User: The target is a restriction endonuclease from Halobacteriales.

Target sequence: MDVVGHADEHFVAVELEWRRADPVNNTAKLLYYVDEGELDDYDRISVFQVFTGYYDLASGGISSKREIAEFVGDVAADSFSQVSFSPVTFGLEPPKRGGEWPEEWEAVAEETVEKIVRRV

Starting antibody Fv, numbered sequentially along each chain: VH: EVQLVESGGGLVQPGGSLRLSCAASGFNVRYIPMHWVRQAPGKGLEWVASILPLINFAYYADSVKGRFTISADTSKNTAYLQMNSLRAEDTAVYYCARNGDVFDDDLFNTIVYWGQGTLVTVSS VL: DIQMTQSPSSLSASVGDRVTITCRASQDIDDDLAWYQQKPGKAPKLLIYSASSLQSGVPSRFSGSRSGTDFTLTISSLQPEDFATYYCQQDYDFPSPITFGQGTKVEIK

Computed backbone of the complex, before any changes:
């Protein structure tokens, strides 16, 4: 998990999905920890998966990799009632190898944090 | 040491049923994607079915949907393939296989370990 | 479904030859391709994962590469123990079907 926080019995994790080919692996790791009792002190576990524009289709939909991650999250939430998975869009496409982030990345990052905070 | 040992193969008539078992050791089946892959005599490898035991999610090749069921019993650390309505074209060596460890970011989505295989012959 | 077209179906080569086997995916699969070696009567063995990464314990004469949807397994100097059938395999689009190439039989002259 890339960023974690908690308040009372609510564990919040933020996973950054820049160009990872396998968001499903992050879900499997979390469920391993939940199943092993590592998070038993919490009543609620909220996972925010932050997907960059890499996962957006030019046609206006979302990529199959993101759709699959959301599907696995939904199935996992049915099996682990204290766990929720929420997709969040980071509104910039990451640069390809050796490139630089677009100039407005800080503003987009602040907007993304606000989306997460409103949903906690 | 990771080991996968298949059993339950044999001769069966068309329309019959068999249950294959894959006894696992050296890891916990609950956390690892498990697969059945078959190979007809003299032919290539064909994926049959996979299961993610942690979330009880299974998926199948079109050629076996509705006839085969993959399952896992985590208390016995064993995966199964229930094969019903068997046909001559199901004759093959059936391999049990698993992916890399859940914490191996490089190999988690790759089939890494294979059993020795068990032969299923469907013949009248 | 994602089809993997593997070529050639068989080849014969001498010890020391450079051998190249190709797989073409029917769509973009990123680097989600593995190569397996299978000797007669044995289970497959992983050689290459993520298109180009060498599995632990595999000799360095094996290498993998990608150009778009074309993937290549190369054996830089063929050895007698490399007599086997080679398969590519993709798993790009879970829970879409996993698919293998049809295999390439390598025979040593």
């Amino acid at each position: 998990m890339d960023v974690v926080g908690h308040a009372d019995e609510h564990f919040v994790a933020v996973e950054l999905e820049w160009r990872r080919a396998d968001p499903v692996n992050n879900t499997a790791k979390l469920l391993y920890y939940v199943d092993e009792g590592e998070l038993d002190d919490y009543d609620r576990i909220s996972v925010f998966q932050v997907f960059t524009g890499y996962y957006d289709l030019a046609s206006g939909g979302i990529s199959s990799k993101r759709e699959i991650a959301e599907f696995v999250g939904d199935v996992a939430a049915d099996s682990f009632s204290q766990v929720s998975f929420s997709p969040v869009t980071f509104g910039l496409e990451p640069p390809k190898r050796g490139g630089e982030w677009p100039e407005e990345w800080e503003a987009v990052a602040e907007e993304t944090v606000e989306k997460i905070v409103r949903r906690v | 040491e990771v080991q996968l040992v298949e059993s339950g193969g044999g001769l069966v008539q068309p329309g019959g049923s068999l249950r294959l078992s894959c006894a696992a050791s050296g890891f916990n089946v609950r956390y690892i994607p498990m697969h059945w892959v078959r190979q007809a005599p003299g032919k290539g490898l064909e994926w049959v079915a996979s299961i993610l035991p942690l979330i009880n999610f299974a998926y199948y090749a079109d050629s076996v949907k509705g006839r085969f069921t993959i399952s896992a019993d985590t208390s016995k650390n064993t995966a199964y393939l229930q094969m019903n309505s068997l046909r001559a074209e199901d004759t093959a060596v059936y391999y049990c296989a698993r992916n890399g460890d859940v914490f191996d970011d490089d190999l988690f989505n790759t089939i890494v370990y294979w059993g020795q295989g068990t032969l299923v012959t469907v013949s009248s | 479904d994602i089809q993997m077209t593997q070529s050639p179906s068989s080849l014969s080569a001498s010890v020391g030859d450079r051998v190249t086997i190709t797989c073409r995916a029917s769509q973009d699969i990123d680097d989600d391709l593995a190569w397996y070696q299978q000797k007669p009567g044995k289970a497959p063995k992983l050689l290459i994962y993520s298109a180009s990464s060498l599995q632990s314990g595999v000799p360095s004469r094996f290498s993998g590469s990608r150009s778009g949807t074309d993937f290549t397994l190369t054996i830089s100097s063929l050895q007698p123990e490399d007599f086997a059938t080679y398969y590519c395999q993709q798993d790009y689009d879970f829970p879409s079907p996993i698919t293998f190439g049809q295999g390439t039989k390598v025979e040593i002259k």

Reply: All structures and outcomes here come from a structural model, so they are plausible predictions that no measurement has confirmed.

User: What happens with VH F57G and VL D32E together?

Reply: The pair is predicted to diminish binding. In the baseline, VH F57 in CDR-H2 rests against target F71, and VL D32 in CDR-L1 forms a salt bridge with target K65. The variant cannot be placed reliably. Glutamate keeps the charge while glycine removes a whole ring, making F57G the likelier cause, though neither is tested alone.

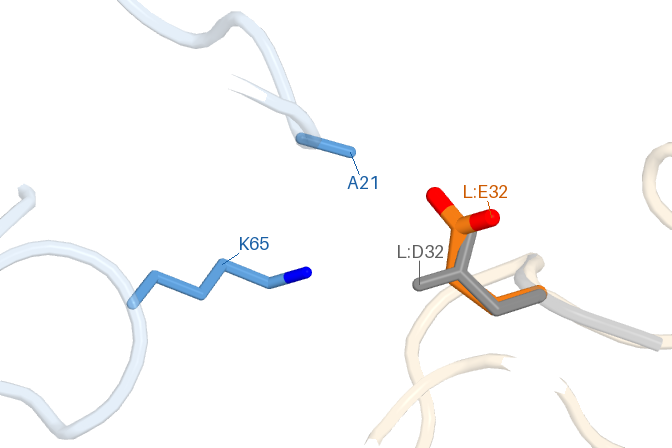
VL D32E near target A21 and K65, overlaid on the baseline pose, with the old side chain gray, the new orange and the target blue. In every panel, a dashed line is a polar contact in that particular model; the text counts only contacts that most of the models share.

User: What about VL P95G, in CDR-L3?

Reply: It comes out ahead in the prediction and becomes the baseline. Proline touches target I68, whereas glycine makes no lasting contact. However, VL D93 now meets target I68, and VL F94 reaches target V24. A more flexible backbone may let these neighbors settle against the surface.

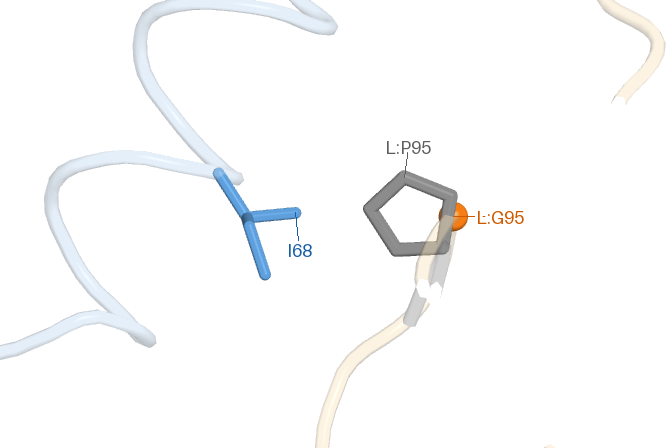
VL P95G with target I68.

User: How do VH F57H and VL D32Y fare?

Reply: They rank about level, so the baseline stays. Histidine still lies against target F71. Tyrosine trades the salt bridge for packing on target K65 and a hydrogen bond to the backbone of target R20. Both replacements may be adequate, or their effects may cancel.

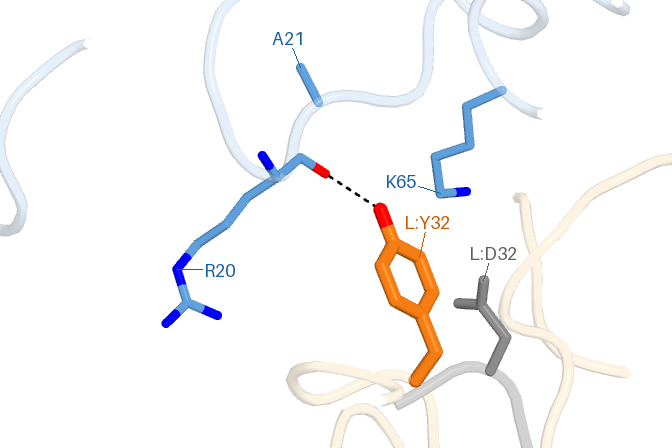
VL D32Y with target R20, A21 and K65.

User: And VH N109S, in CDR-H3?

Reply: Little change is expected, and it is not adopted. Serine keeps asparagine's hydrogen bond to target D22 but loses the packing against it, suggesting that the packing adds little.

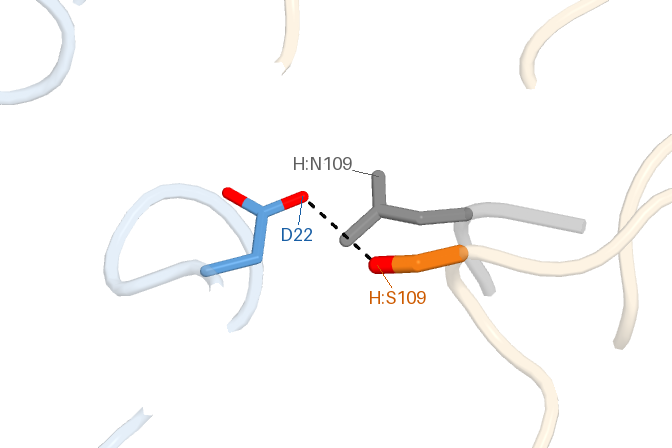
VH N109S with target D22.

User: What does VH V102P do in the same loop?

Reply: It is predicted to diminish binding sharply. Valine sits against A28 and K29 on a target helix, while the proline variant has no dependable pose. Proline restricts the backbone and lacks an amide hydrogen, so it may distort CDR-H3.

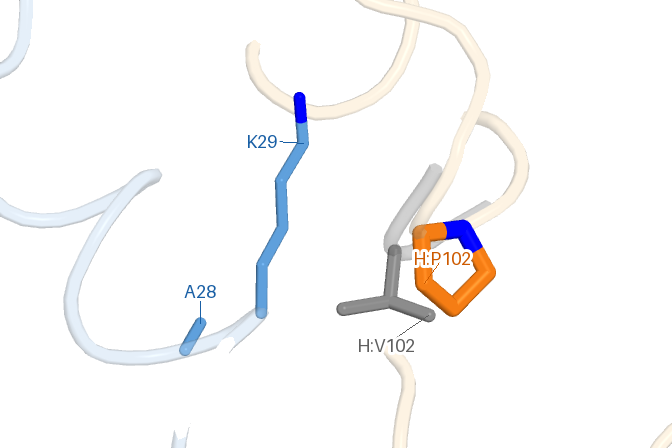
VH V102P with target A28 and K29.

User: Suppose we combine VH R30K, VH F108G and VL Y92A?

Reply: That variant ranks lower. Lysine preserves arginine's salt bridge from CDR-H1 to target D35. VH F108 covers target N25 and A28, but glycine only grazes N25. VL Y92 packs against target K65 and makes a backbone hydrogen bond with it, and alanine keeps neither contact. VH V102 also loses its packing, and VL D93 its hydrogen bond to target S64. Removing two rings probably loosens the interface, though their separate effects are unknown.

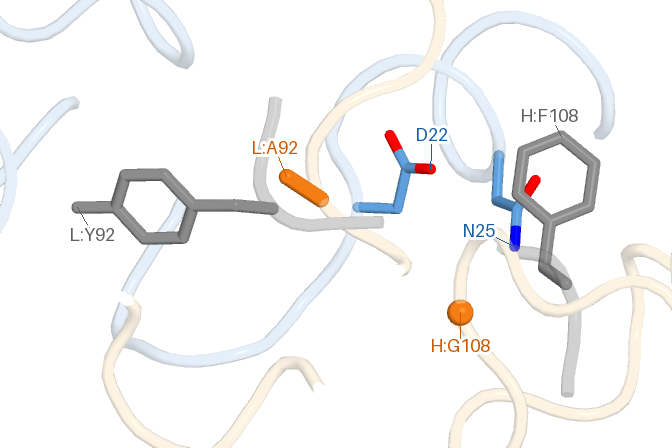
VH F108G and VL Y92A with target D22 and N25, the baseline binder overlaid on the variant's pose.

User: How about VH L54I with VL D93A?

Reply: Together they are predicted to boost binding, and both enter the baseline. At VH 54, in CDR-H2, leucine contacts target A28 and L31, while isoleucine contacts L31 and F80. VL A93 gives up aspartate's contacts with target S64 and I68 and leans on K65. Target V72 gains VH F57 as a partner and loses VL F94. A closer hydrophobic fit is plausible, but neither mutation can be credited individually.

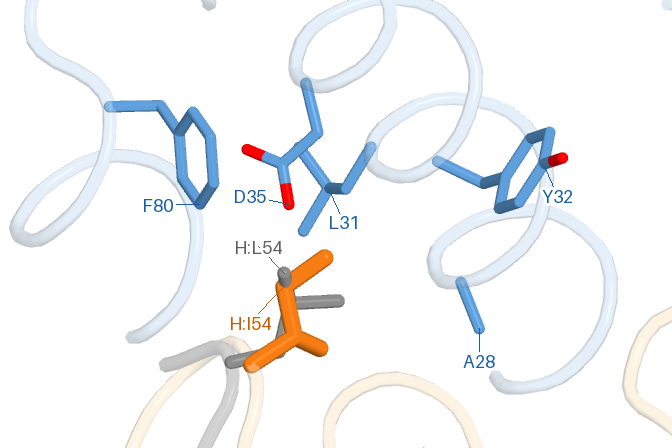
VH L54I with target A28, L31, Y32, D35 and F80.

User: What follows from VH V29I and VH V102L?

Reply: The prediction hardly moves, and neither is kept. VH 29, in CDR-H1, has no consistent target contact with either side chain. VH L102 retains target A28 and K29 and adds Y32, but loses valine's backbone hydrogen bond to target N25. VH F108 also slips off target A28.

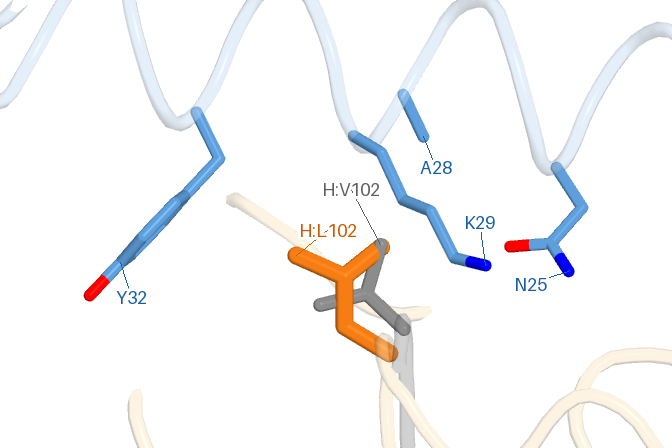
VH V102L with target N25, A28, K29 and Y32.

User: And VH V102L alone?

Reply: It too ranks about level, leaving the baseline unchanged. Leucine again gains target Y32 and loses the bond to N25, while VH F108 leaves target V24 and A28. The longer side chain's gain seems to be offset nearby.

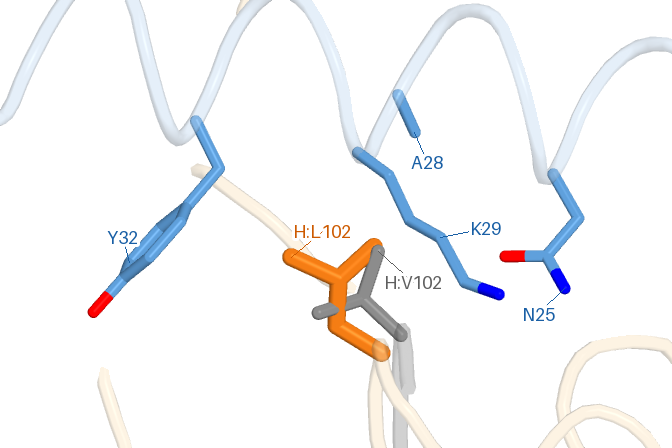
VH V102L alone with target N25, A28, K29 and Y32.

User: What about VH Y31F, VH F103Q and VL S96T?

Reply: This combination comes out far behind in the prediction. In CDR-H1, phenylalanine keeps tyrosine's packing on target Y32 and D35 but lacks the hydroxyl for the hydrogen bond to D35. VH F103, in CDR-H3, spans target K29, Y32 and Y33, whereas glutamine just brushes Y32. Threonine at VL 96 meets target I68 more fully than serine, and VH F108 loses target V24. Both VH mutations plausibly contribute by weakening the hold on one helix.

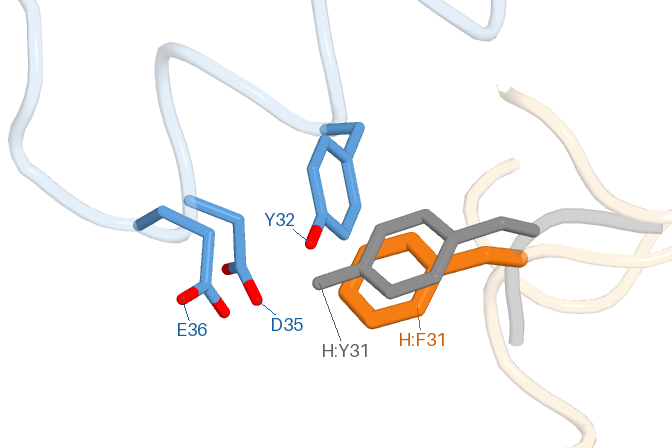
VH Y31F with target Y32, D35 and E36.

User: How does VH V102Y compare?

Reply: It is expected to hurt. Tyrosine packs on target K29 and Y32 but loses valine's contact with A28 and its backbone bond to N25. Leucine loses that bond too without falling behind, so the ring may simply be too bulky to nestle against A28.

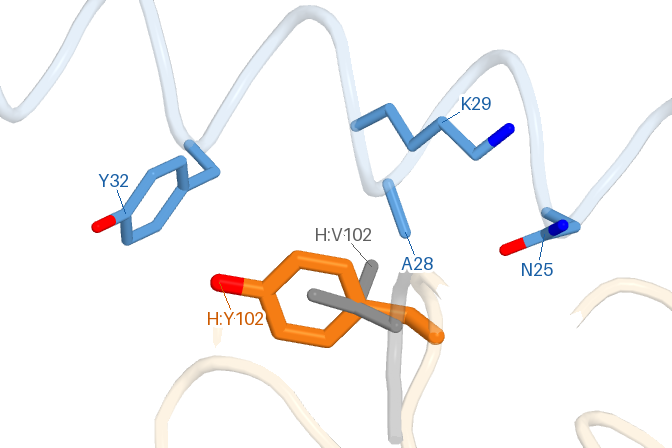
VH V102Y with target N25, A28, K29 and Y32.

User: And VH F103D?

Reply: The variant ranks lower. Phenylalanine's broad contact with target K29, Y32 and Y33 shrinks to a glancing touch on K29, and VH F108 loses target V24. Although aspartate could in principle pair with lysine, no salt bridge appears. This patch seems to prefer a large nonpolar face.

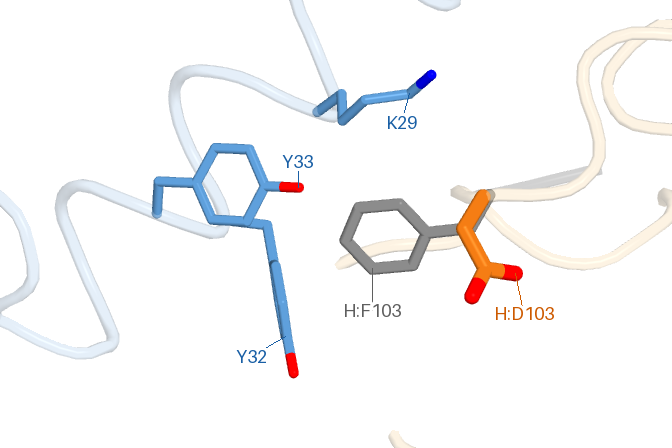
VH F103D with target K29, Y32 and Y33.

User: What happens with VH I55S, VH F103I and VL D31W?

Reply: They are expected to hurt substantially. In the baseline, VH I55 in CDR-H2 contacts target V75 and A76, VH F103 covers its aromatic patch, and VL D31 in CDR-L1 forms a salt bridge with target R20. The variant's pose is too uncertain to read. Shrinking two hydrophobic side chains and removing a charge could each contribute.

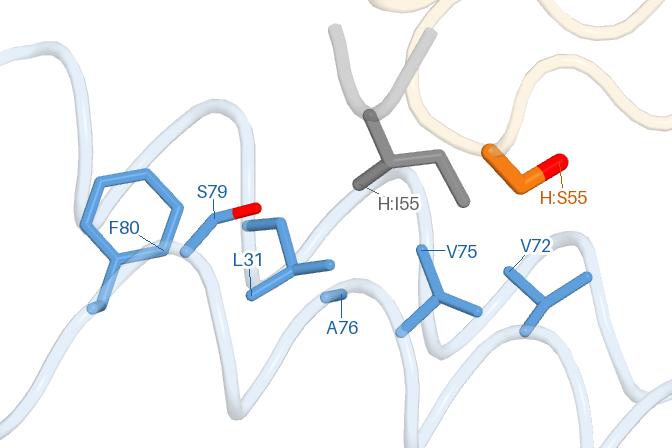
VH I55S with target L31, V72, V75, A76, S79 and F80.

User: What about VH Y31H?

Reply: Predicted binding is essentially unchanged, so tyrosine stays. Histidine loses the packing on target D35 but still hydrogen-bonds to it and rests on target Y32. A ring with a hydrogen-bond donor appears sufficient.

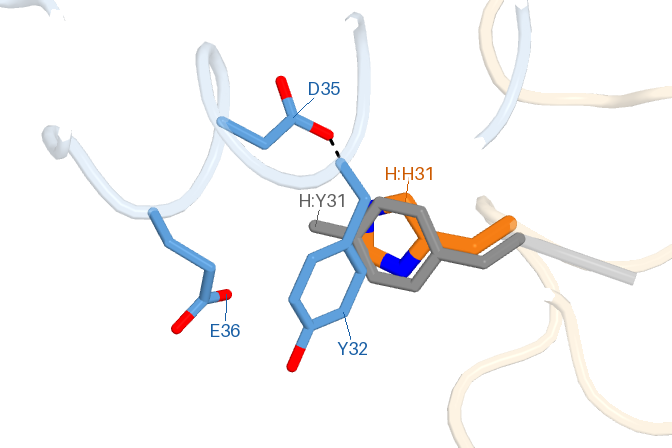
VH Y31H with target Y32, D35 and E36.

User: And VH N99S, VH V102L and VL S53T together?

Reply: They come out ahead in the prediction, and all three join the baseline. Leucine again contacts target A28, K29 and Y32, without valine's bond to N25. Neither VH 99 in CDR-H3 nor VL 53 in CDR-L2 touches the target consistently, before or after, but VH D106 gains a salt bridge to target R20. Since V102L alone is neutral, the gain presumably involves one or both of the other mutations, perhaps through loop shape. The contacts do not settle this.

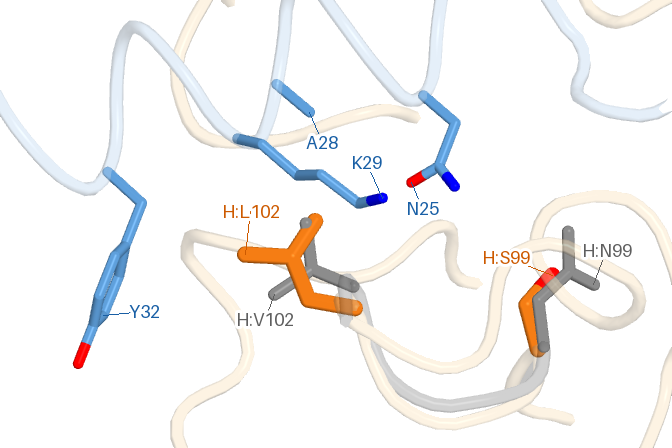
VH V102L and VH N99S with target N25, A28, K29 and Y32.

User: Which design is best overall?

Reply: That last variant, carrying VH L54I, N99S and V102L with VL S53T, D93A and P95G. It ranks far higher than the start, with moderate confidence in its predicted interface.

Its sequence is: VH: EVQLVESGGGLVQPGGSLRLSCAASGFNVRYIPMHWVRQAPGKGLEWVASILPIINFAYYADSVKGRFTISADTSKNTAYLQMNSLRAEDTAVYYCARSGDLFDDDLFNTIVYWGQGTLVTVSS VL: DIQMTQSPSSLSASVGDRVTITCRASQDIDDDLAWYQQKPGKAPKLLIYSASTLQSGVPSRFSGSRSGTDFTLTISSLQPEDFATYYCQQDYAFGSPITFGQGTKVEIK

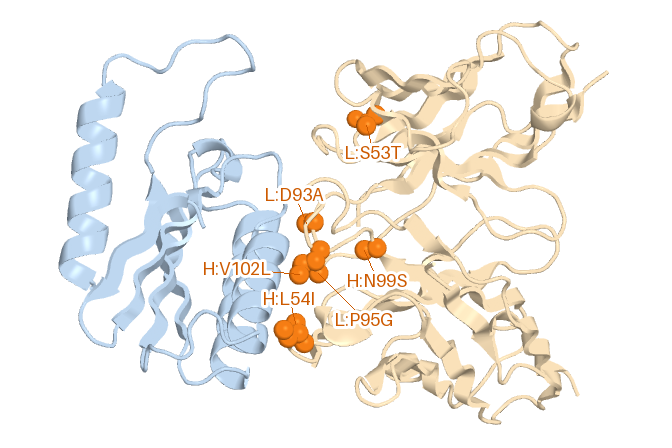
The final complex, with the target pale blue, the binder pale orange and the side chains that differ from the start as orange spheres.

User: What does this target want from a binder?

Reply: The predictions favor hydrophobic coverage of its helices. Target K29, Y32 and Y33 suit an aromatic ring at VH 103, A28 suits valine or leucine at VH 102, and Y32 and D35 suit a hydrogen-bonding ring at VH 31. VH I54, I55 and F57 cover target L31, F80, V75, A76, F71 and V72, while VH F108 and VL F94 meet target V24, and VL Y92 lies against target K65. Flexible glycine is favored over proline at VL 95.

Around this core, the model pairs VH R30 with target D35, VH D105 with target K29, VH D106 with target R20 and VL D32 with target K65. Asparagine or serine at VH 109 supplies a hydrogen bond to target D22.

The predictions argue against proline or tyrosine at VH 102 and aspartate at VH 103. Stripping the large side chains at VH 55, 57 or 108, or VL 92, also looks unfavorable, though that evidence comes only from combined mutations.